The target is a fluoroacetyl-CoA-specific thioesterase-like domain-containing protein from the Nitrospinae/Tectomicrobia group.

Target sequence: MGIEDIPGGAEGAYTVTVAEEHVPPHLRGTNAEVVSTPDLVRFMELACFGAIEPYLAPDFTSVGTVVHLKHLAGTPTGMRLEARARLVERDRRRFVFEAEIFDEEEKVAEGRHERFAVPRERSNEKLAGKIAKVRGRA

Starting minibinder sequence: MRLFGFSRERTDYTYEELARIAEAASREVKRRARAGKLPPGSPKQRELVKIMNGIFQLMYQPRDPAAKAEIVREINRSFEEFERLEREAQ

Backbone model:
Amino acid sequence: MGIEDIPGGAEGAYTVTVAEEHVPPHLRGTNAEVVSTPDLVRFMELACFGAIEPYLAPDFTSVGTVVHLKHLAGTPTGMRLEARARLVERDRRRFVFEAEIFDEEEKVAEGRHERFAVPRERSNEKLAGKIAKVRGRA
Amino acid sequence: MRLFGFSRERTDYTYEELARIAEAASREVKRRARAGKLPPGSPKQRELVKIMNGIFQLMYQPRDPAAKAEIVREINRSFEEFERLEREAQ
Repeated sequence: MGIEDIPGGAEGAYTVTVAEEHVPPHLRGTNAEVVSTPDLVRFMELACFGAIEPYLAPDFTSVGTVVHLKHLAGTPTGMRLEARARLVERDRRRFVFEAEIFDEEEKVAEGRHERFAVPRERSNEKLAGKIAKVRGRA
Repeated sequence: MRLFGFSRERTDYTYEELARIAEAASREVKRRARAGKLPPGSPKQRELVKIMNGIFQLMYQPRDPAAKAEIVREINRSFEEFERLEREAQ
């Protein structure tokens, strides 16, 4: 029940074609338009999220807590990327993933990511206070 | 009309429509997993996760129409494979 039923070795993947919006602004319009490192981080995160989301209880989801990624090679616009993630460690609500990203030619990134399973319902008093402060500004 | 209310050729979803589709997808994926019908690494699991992630990508509201269309094509490819796997299981 709940988050205890997640199988060891859970895997996730995400596939995307690099588009102009993924290119760092300073490279747009040049002959070196390649995907940005932050977008690779987002693609890795989606792969990791997808690996465990199906197996969390309906009232749970996960949030990212640690991101570590090495950007090893550039990928131009028009080329496909595949982020692949697998669960390698679990400690109660904490999940640790290893991830790799490939383009059509080679591995272009590798990383390690941590996610924490949380109830969809807020129970964090600090966050509730921050939300109230922002909503009171109007 | 595909599972979760996703249309094959449509690319002009509002955020609210995508949110409803994403919620429906998440509920169905979890329902299947709890019923033992979605083992990790299974072909169906991989395709449903790709669909769910594609819908979330559309919710980021990509500005480039070509990029949006490509995301929709990827979602449709995964739907086609998922539907094929469902037919084979019957």

Every structure and every effect reported here came from computational prediction, and none was measured.

## Round 1: K37R

For K37R, predicted binding to the target was steady. The mutation exchanged one long, positively charged side chain for another in a binder loop. The model could not place the starting design on the target with any certainty, and the same held for the mutant, so there were no reliable contacts to compare. The starting design remained the parent sequence.

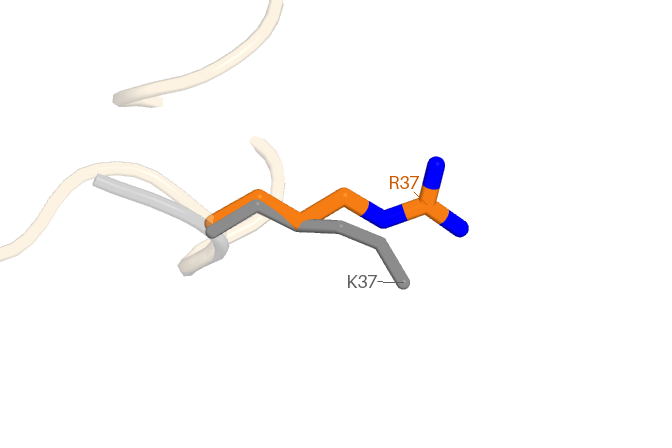
Close-up of binder mutation K37R, with the old side chain in gray and the new one in orange; target residues are blue in these close-ups, but none is near enough to be drawn here. Only one of the repeated predictions is pictured each time, with dashes for its possible hydrogen bonds; some don't hold up in repeat predictions, and the text doesn't count them.

## Round 2: E74F

Given E74F, the model expected diminished binding. This mutation replaced an acidic residue in the binder's third helix with an aromatic one. A phenylalanine generally pays off when it has a nonpolar surface to cover, and it gives up the charge and solubility of a glutamate. Neither version had a dependable binding mode, however, so the loss could not be traced to a contact. The mutation was dropped.

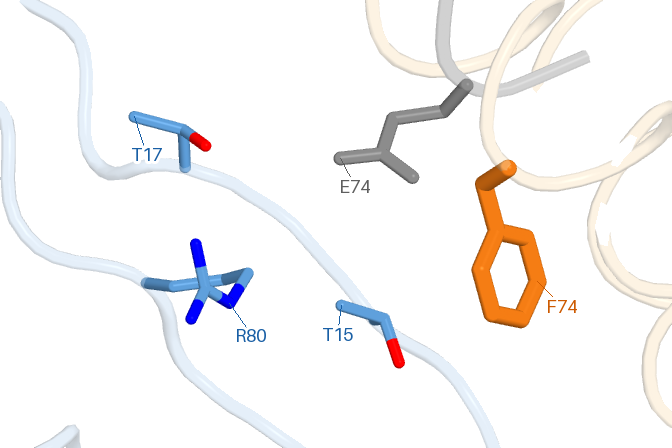
Close-up of binder mutation E74F with target residues T15, T17 and R80.

## Round 3: P40L

Bottom line on P40L: poorer predicted binding. Binder P40 lay in the loop between the first and second helices. Proline restricts the backbone, whereas leucine allows it more freedom and projects a larger hydrophobic group. The mutation may have disturbed the shape of the loop, but with the binder's placement uncertain before and after, that was only a guess. The parent sequence kept its proline.

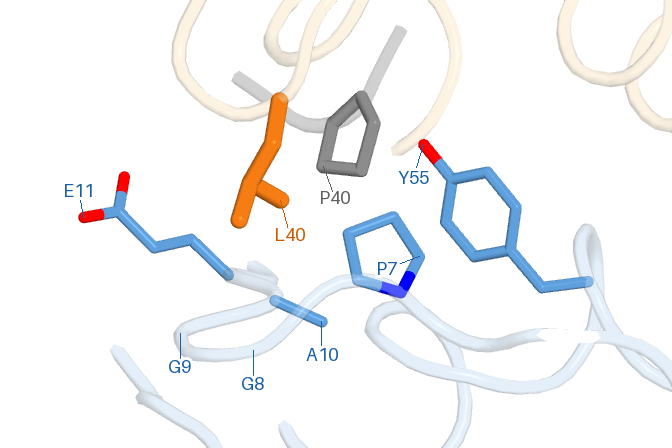
Close-up of binder mutation P40L with target residues P7, G8, G9, A10, E11 and Y55.

## Round 4: Y60A

Binding after Y60A was predicted to be weaker. The mutation cut a tyrosine in the binder's second helix down to a methyl group, removing both the ring and its hydroxyl. Alanine suits a helix well, so the cost more plausibly came from the missing side chain than from a disrupted backbone. The complex was still too uncertain to show what the tyrosine had contributed. Y60 was retained.

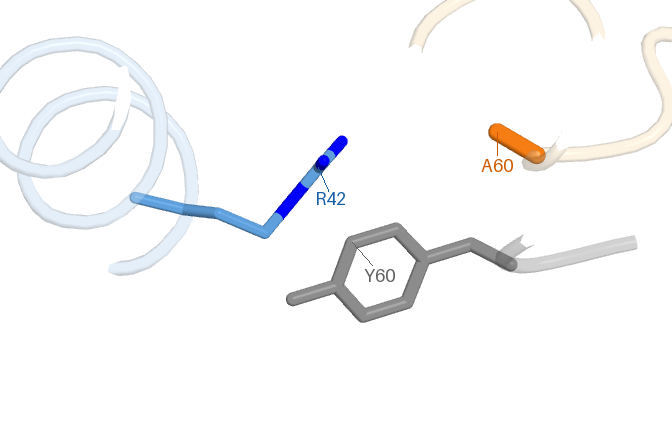
Close-up of binder mutation Y60A with target residue R42.

## Round 5: P40F

For P40F, predicted binding to the target was lower. Again neither version settled convincingly on the target, so no contacts could account for the result. An aliphatic and an aromatic replacement had now both fared worse than proline in this binder loop, which suggested that its compactness or rigidity was worth more than extra hydrophobic surface. The starting design was still the parent sequence.

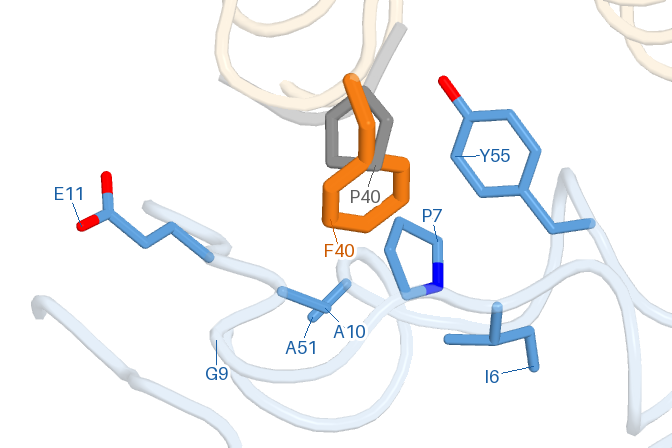
Close-up of binder mutation P40F with target residues I6, P7, G9, A10, E11, A51 and Y55.

## Round 6: N53Q

Given N53Q, the model expected greatly improved binding. With asparagine at this position in its second helix, the binder had lacked a well-defined place on the target. With glutamine it had one. Binder Q53 hydrogen bonded to the backbone of target A13, in a strand, and of target L46, in a helix, while resting against target Y14.

Glutamine carries the same amide as asparagine on a side chain one methylene longer. That extra reach probably let the amide bridge the target's strand and helix. Hydrogen bonds to backbone are demanding about distance and angle, since the partner atoms can hardly move to meet them, so a small change in length can matter a great deal. Glutamine also favors a helix more than asparagine does, which may have helped. The N53Q design became the parent sequence.

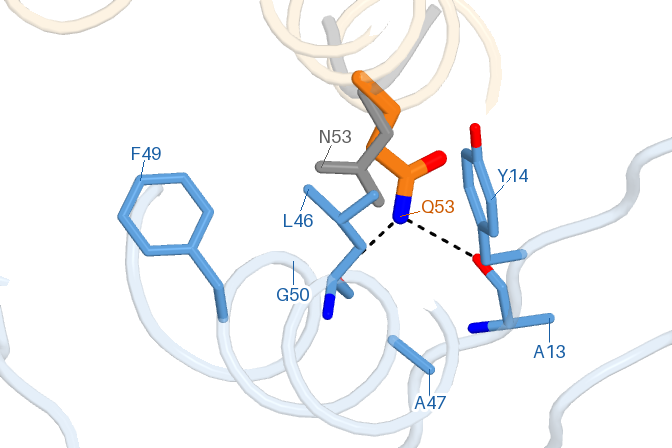
Close-up of binder mutation N53Q with target residues A13, Y14, L46, A47, F49 and G50.

## Round 7: Q53R

Bottom line on Q53R: much poorer predicted binding. In the parent sequence, binder Q53 had linked the backbones of target A13 and L46 and touched target Y14. With arginine, the model could no longer position the binder reliably at all.

Arginine is longer and positively charged, and its side chain donates hydrogen bonds without accepting them. Taken with the asparagine result, this suggested a site that needed a neutral amide at just the right distance from the helix. Q53 stayed.

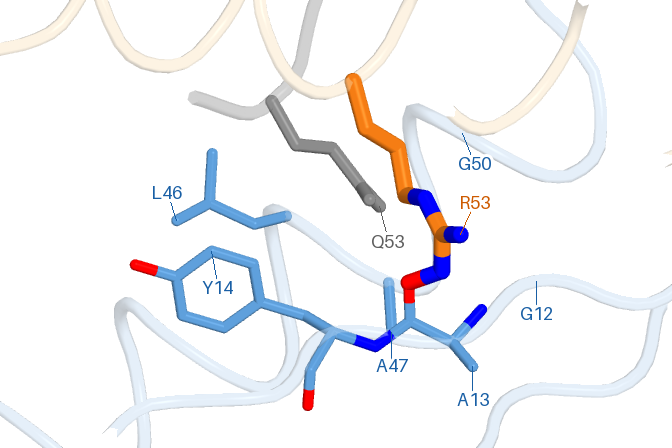
Close-up of binder mutation Q53R with target residues G12, A13, Y14, L46, A47 and G50.

## Round 8: K37R

Binding after K37R, this time in the N53Q background, was predicted to be about the same. Neither lysine nor arginine at this binder loop position made a lasting contact with the target. Elsewhere, binder Q45 came to lie against target P54 and hydrogen bond to target Y55, but without an appreciable benefit. A contact that appears in a model does not necessarily make the design better. The parent sequence was unchanged.

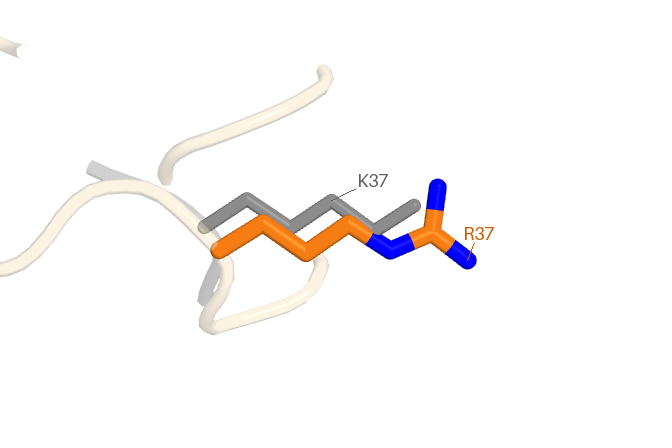
Close-up of binder mutation K37R, with no target residue near enough to be drawn.

## Round 9: F56W

For F56W, predicted binding to the target was steady. Binder F56, one helical turn beyond Q53, sat against the hydrophobic side chains of target L46 and F49. Tryptophan met the same partners and found no new ones. The patch apparently had room for a larger ring system but offered no reward for it, and the mutation was not carried forward.

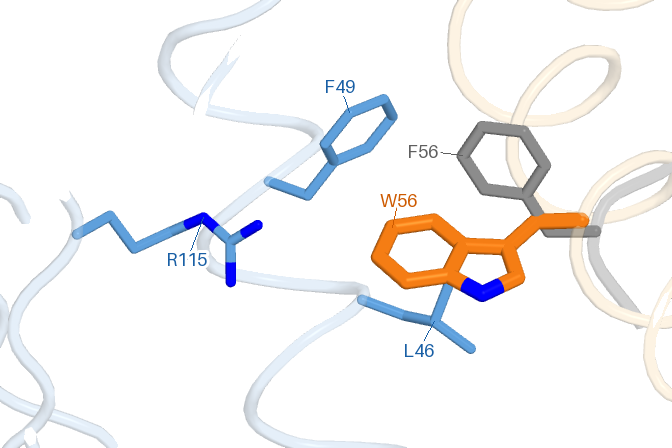
Close-up of binder mutation F56W with target residues L46, F49 and R115.

## Round 10: F4L

Given F4L, the model expected essentially unaltered binding. Position 4 lay in a loop near the binder's N terminus, and neither phenylalanine nor leucine engaged the target consistently. In the mutant, binder E23 came close to target E121, a potentially repulsive pairing of negative charges, but this had no evident overall cost. The parent sequence kept F4.

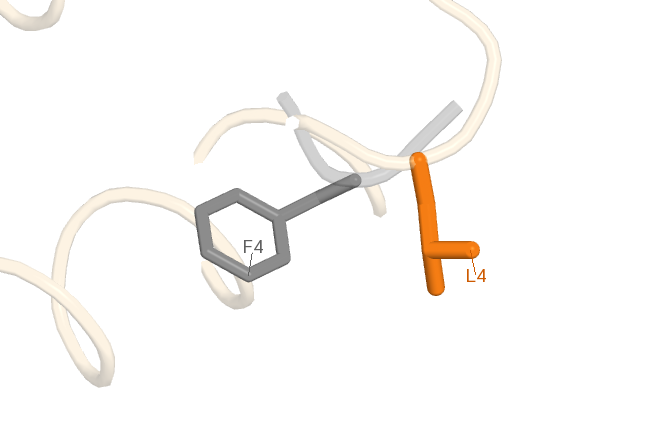
Close-up of binder mutation F4L, with no target residue near enough to be drawn.

## Round 11: V49I

Bottom line on V49I: predicted binding largely unaffected. Binder V49, in the second helix, lay over target G50 and P54. Glycine has no side chain, so it leaves a shallow spot on a helix that a small nonpolar residue can cover. Isoleucine, one carbon larger, covered the same residues. The contacts of binder Q45 with target P54 and Y55 appeared again, and again brought no clear gain. Valine stayed.

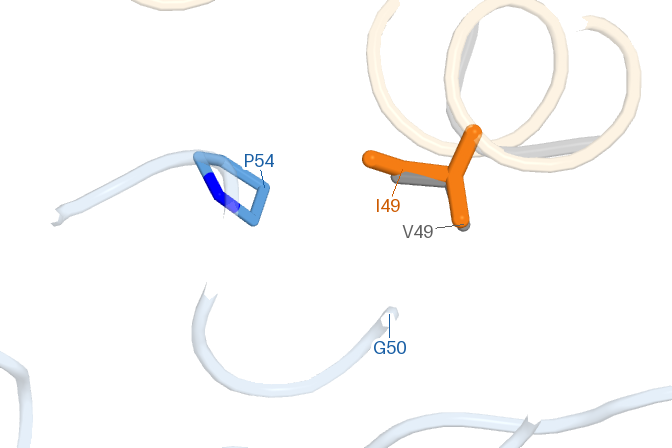
Close-up of binder mutation V49I with target residues G50 and P54.

## Round 12: A33V

Binding after A33V was predicted to be stronger. Binder A33, in the first helix, had touched target Y55. Valine kept that contact and also reached target P54. Its branched side chain probably filled space beside the proline and tyrosine rings that alanine had left open, burying more nonpolar surface.

Binder Q45 also gained its contact with target P54 and its hydrogen bond to target Y55. Because those had appeared in rounds 8 and 11 without improving the outcome, the valine's own fit was the likelier explanation. A33V joined N53Q in the parent sequence.

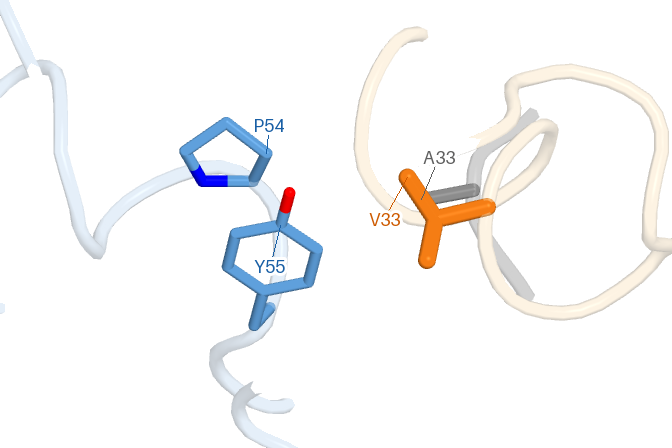
Close-up of binder mutation A33V with target residues P54 and Y55.

## Round 13: V49I

For V49I, now combined with V33, predicted binding to the target was steady. Isoleucine once more lay over target G50 and P54, just as valine did. Although binder positions 33 and 49 both bordered target P54, enlarging the first had not made extra bulk useful at the second. Valine seemed already large enough here, and the parent sequence stayed as it was.

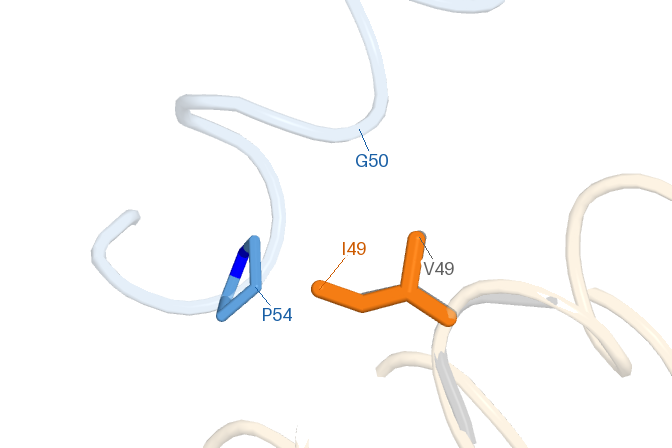
Close-up of binder mutation V49I with target residues G50 and P54.

## Round 14: F56L

Given F56L, the model expected improved binding. Leucine in the binder's second helix nestled against target L46 and F49, the same partners that phenylalanine had. Elsewhere, binder S26 gained close contact with target E53.

The unchanged partners at position 56 did not explain the gain. Since tryptophan had been no better or worse than phenylalanine, simple crowding was an incomplete explanation too. One reading was that a branched aliphatic side chain matched this patch better than either flat aromatic did, letting the helices settle more snugly. F56L was carried forward alongside A33V and N53Q.

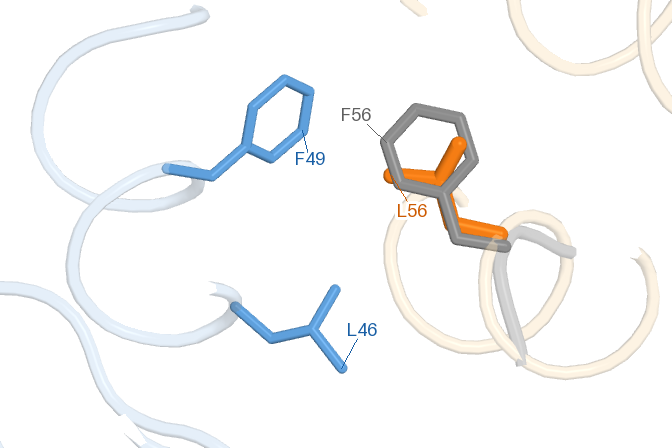
Close-up of binder mutation F56L with target residues L46 and F49.

## Round 15: K37R

Bottom line on K37R in this updated parent sequence: predicted binding essentially unaffected. The binder's loop residue still had no persistent partner on the target, whether it was lysine or arginine. A swap that preserved charge and made no contact had little means of changing the interface, and K37 was kept.

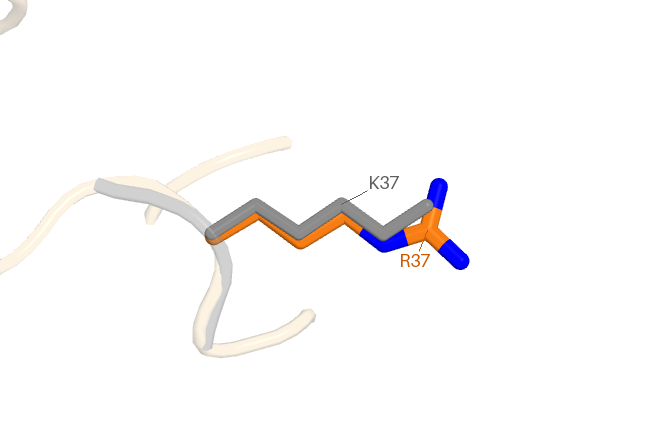
Close-up of binder mutation K37R, with no target residue near enough to be drawn.

## Round 16: S26Y

Binding after S26Y was predicted to be much weaker. Binder S26, in the first helix, had fitted closely against target E53 and hydrogen bonded to both E53 and R120 of the target. Tyrosine touched target F49 and E53 but made neither hydrogen bond. Other contacts went as well: binder E23 no longer lay against target R120, nor binder Q45 against target P54.

Both serine and tyrosine have a hydroxyl, but tyrosine holds it much farther from the backbone. The ring probably put that group out of reach of its partners and wedged the surfaces apart, a cost that the new aromatic contact did not repay. The mutation was discarded.

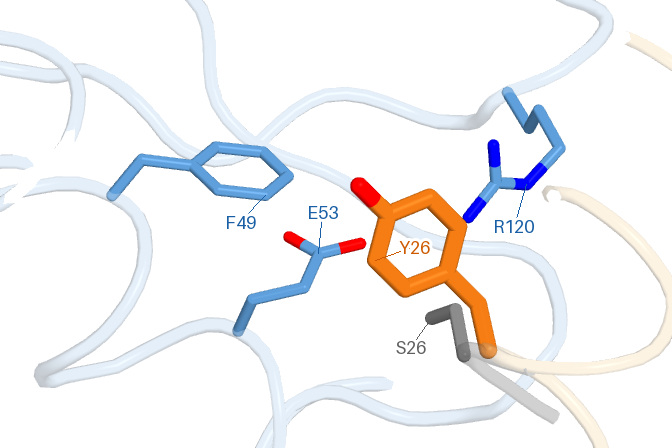
Close-up of binder mutation S26Y with target residues F49, E53 and R120.

## Round 17: R27F

For R27F, predicted binding to the target was steady. Binder R27, in the first helix, had placed its positive charge near that of target R120. Phenylalanine removed this pairing and leaned on P58 in a target loop, while neighboring binder S26 lost its close packing with target E53. The changes may have offset each other, or the repulsion may have been mild to begin with, as it often is where water can screen the charges. R27 was retained.

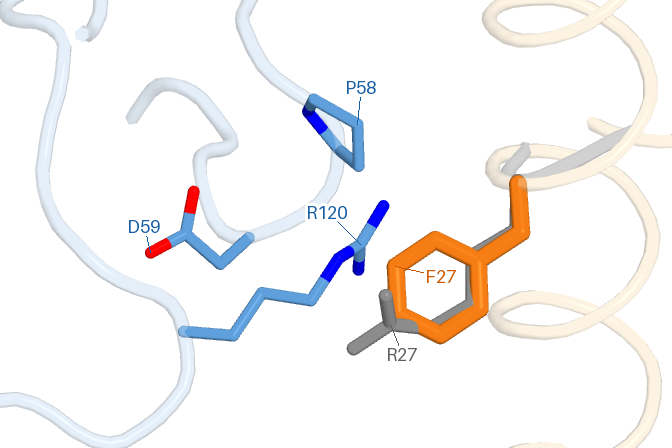
Close-up of binder mutation R27F with target residues P58, D59 and R120.

## What the target wants from a binder

The best design carried A33V, N53Q and F56L. It had a confidently modelled interface and far better predicted binding than the starting design.

Final sequence: MRLFGFSRERTDYTYEELARIAEAASREVKRRVRAGKLPPGSPKQRELVKIMQGILQLMYQPRDPAAKAEIVREINRSFEEFERLEREAQ

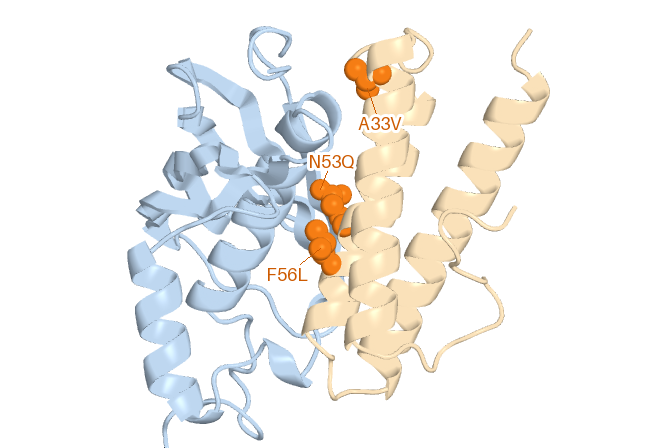
The whole final complex, with the target in pale blue, the binder in pale orange and the side chains that differ from the starting design as orange spheres.

Above all, the predictions favored glutamine at binder position 53, where its amide reached the backbone of target A13 and L46 beside Y14. Next came well-fitted aliphatic side chains along the target's helical surface: leucine at binder position 56 against target L46 and F49, valine or isoleucine at 49 over target G50 and P54, and valine at 33 against target Y55. The contact of V33 with target P54 did not persist in the final model. At binder position 26, the predictions favored a small hydroxyl-bearing residue, serine, between target E53 and R120.

Binder P40 and Y60 also appeared worth keeping. In the final model, P40 rested on target P7 and Y55, and Y60 on target R42, although their replacements had been tried only while the binding mode was uncertain. Polar contacts completed the interface but were not tested by mutation. Binder K30 formed a salt bridge with target E53 and hydrogen bonded to the backbone of target A57 and F60. Binder Q45 and Q57 hydrogen bonded to target Y55 and R42, respectively, and binder E70 paired with target R80.

The predictions argued most strongly against asparagine or arginine at binder position 53 and against a bulky ring at 26. In the starting design, they also disfavored large hydrophobic residues at 40, alanine at 60 and phenylalanine at 74. The mutations tried at binder positions 4, 27 and 37 made little difference. Overall, the predictions favored side chains whose length and shape matched their site, and no mutation to an aromatic residue improved the design.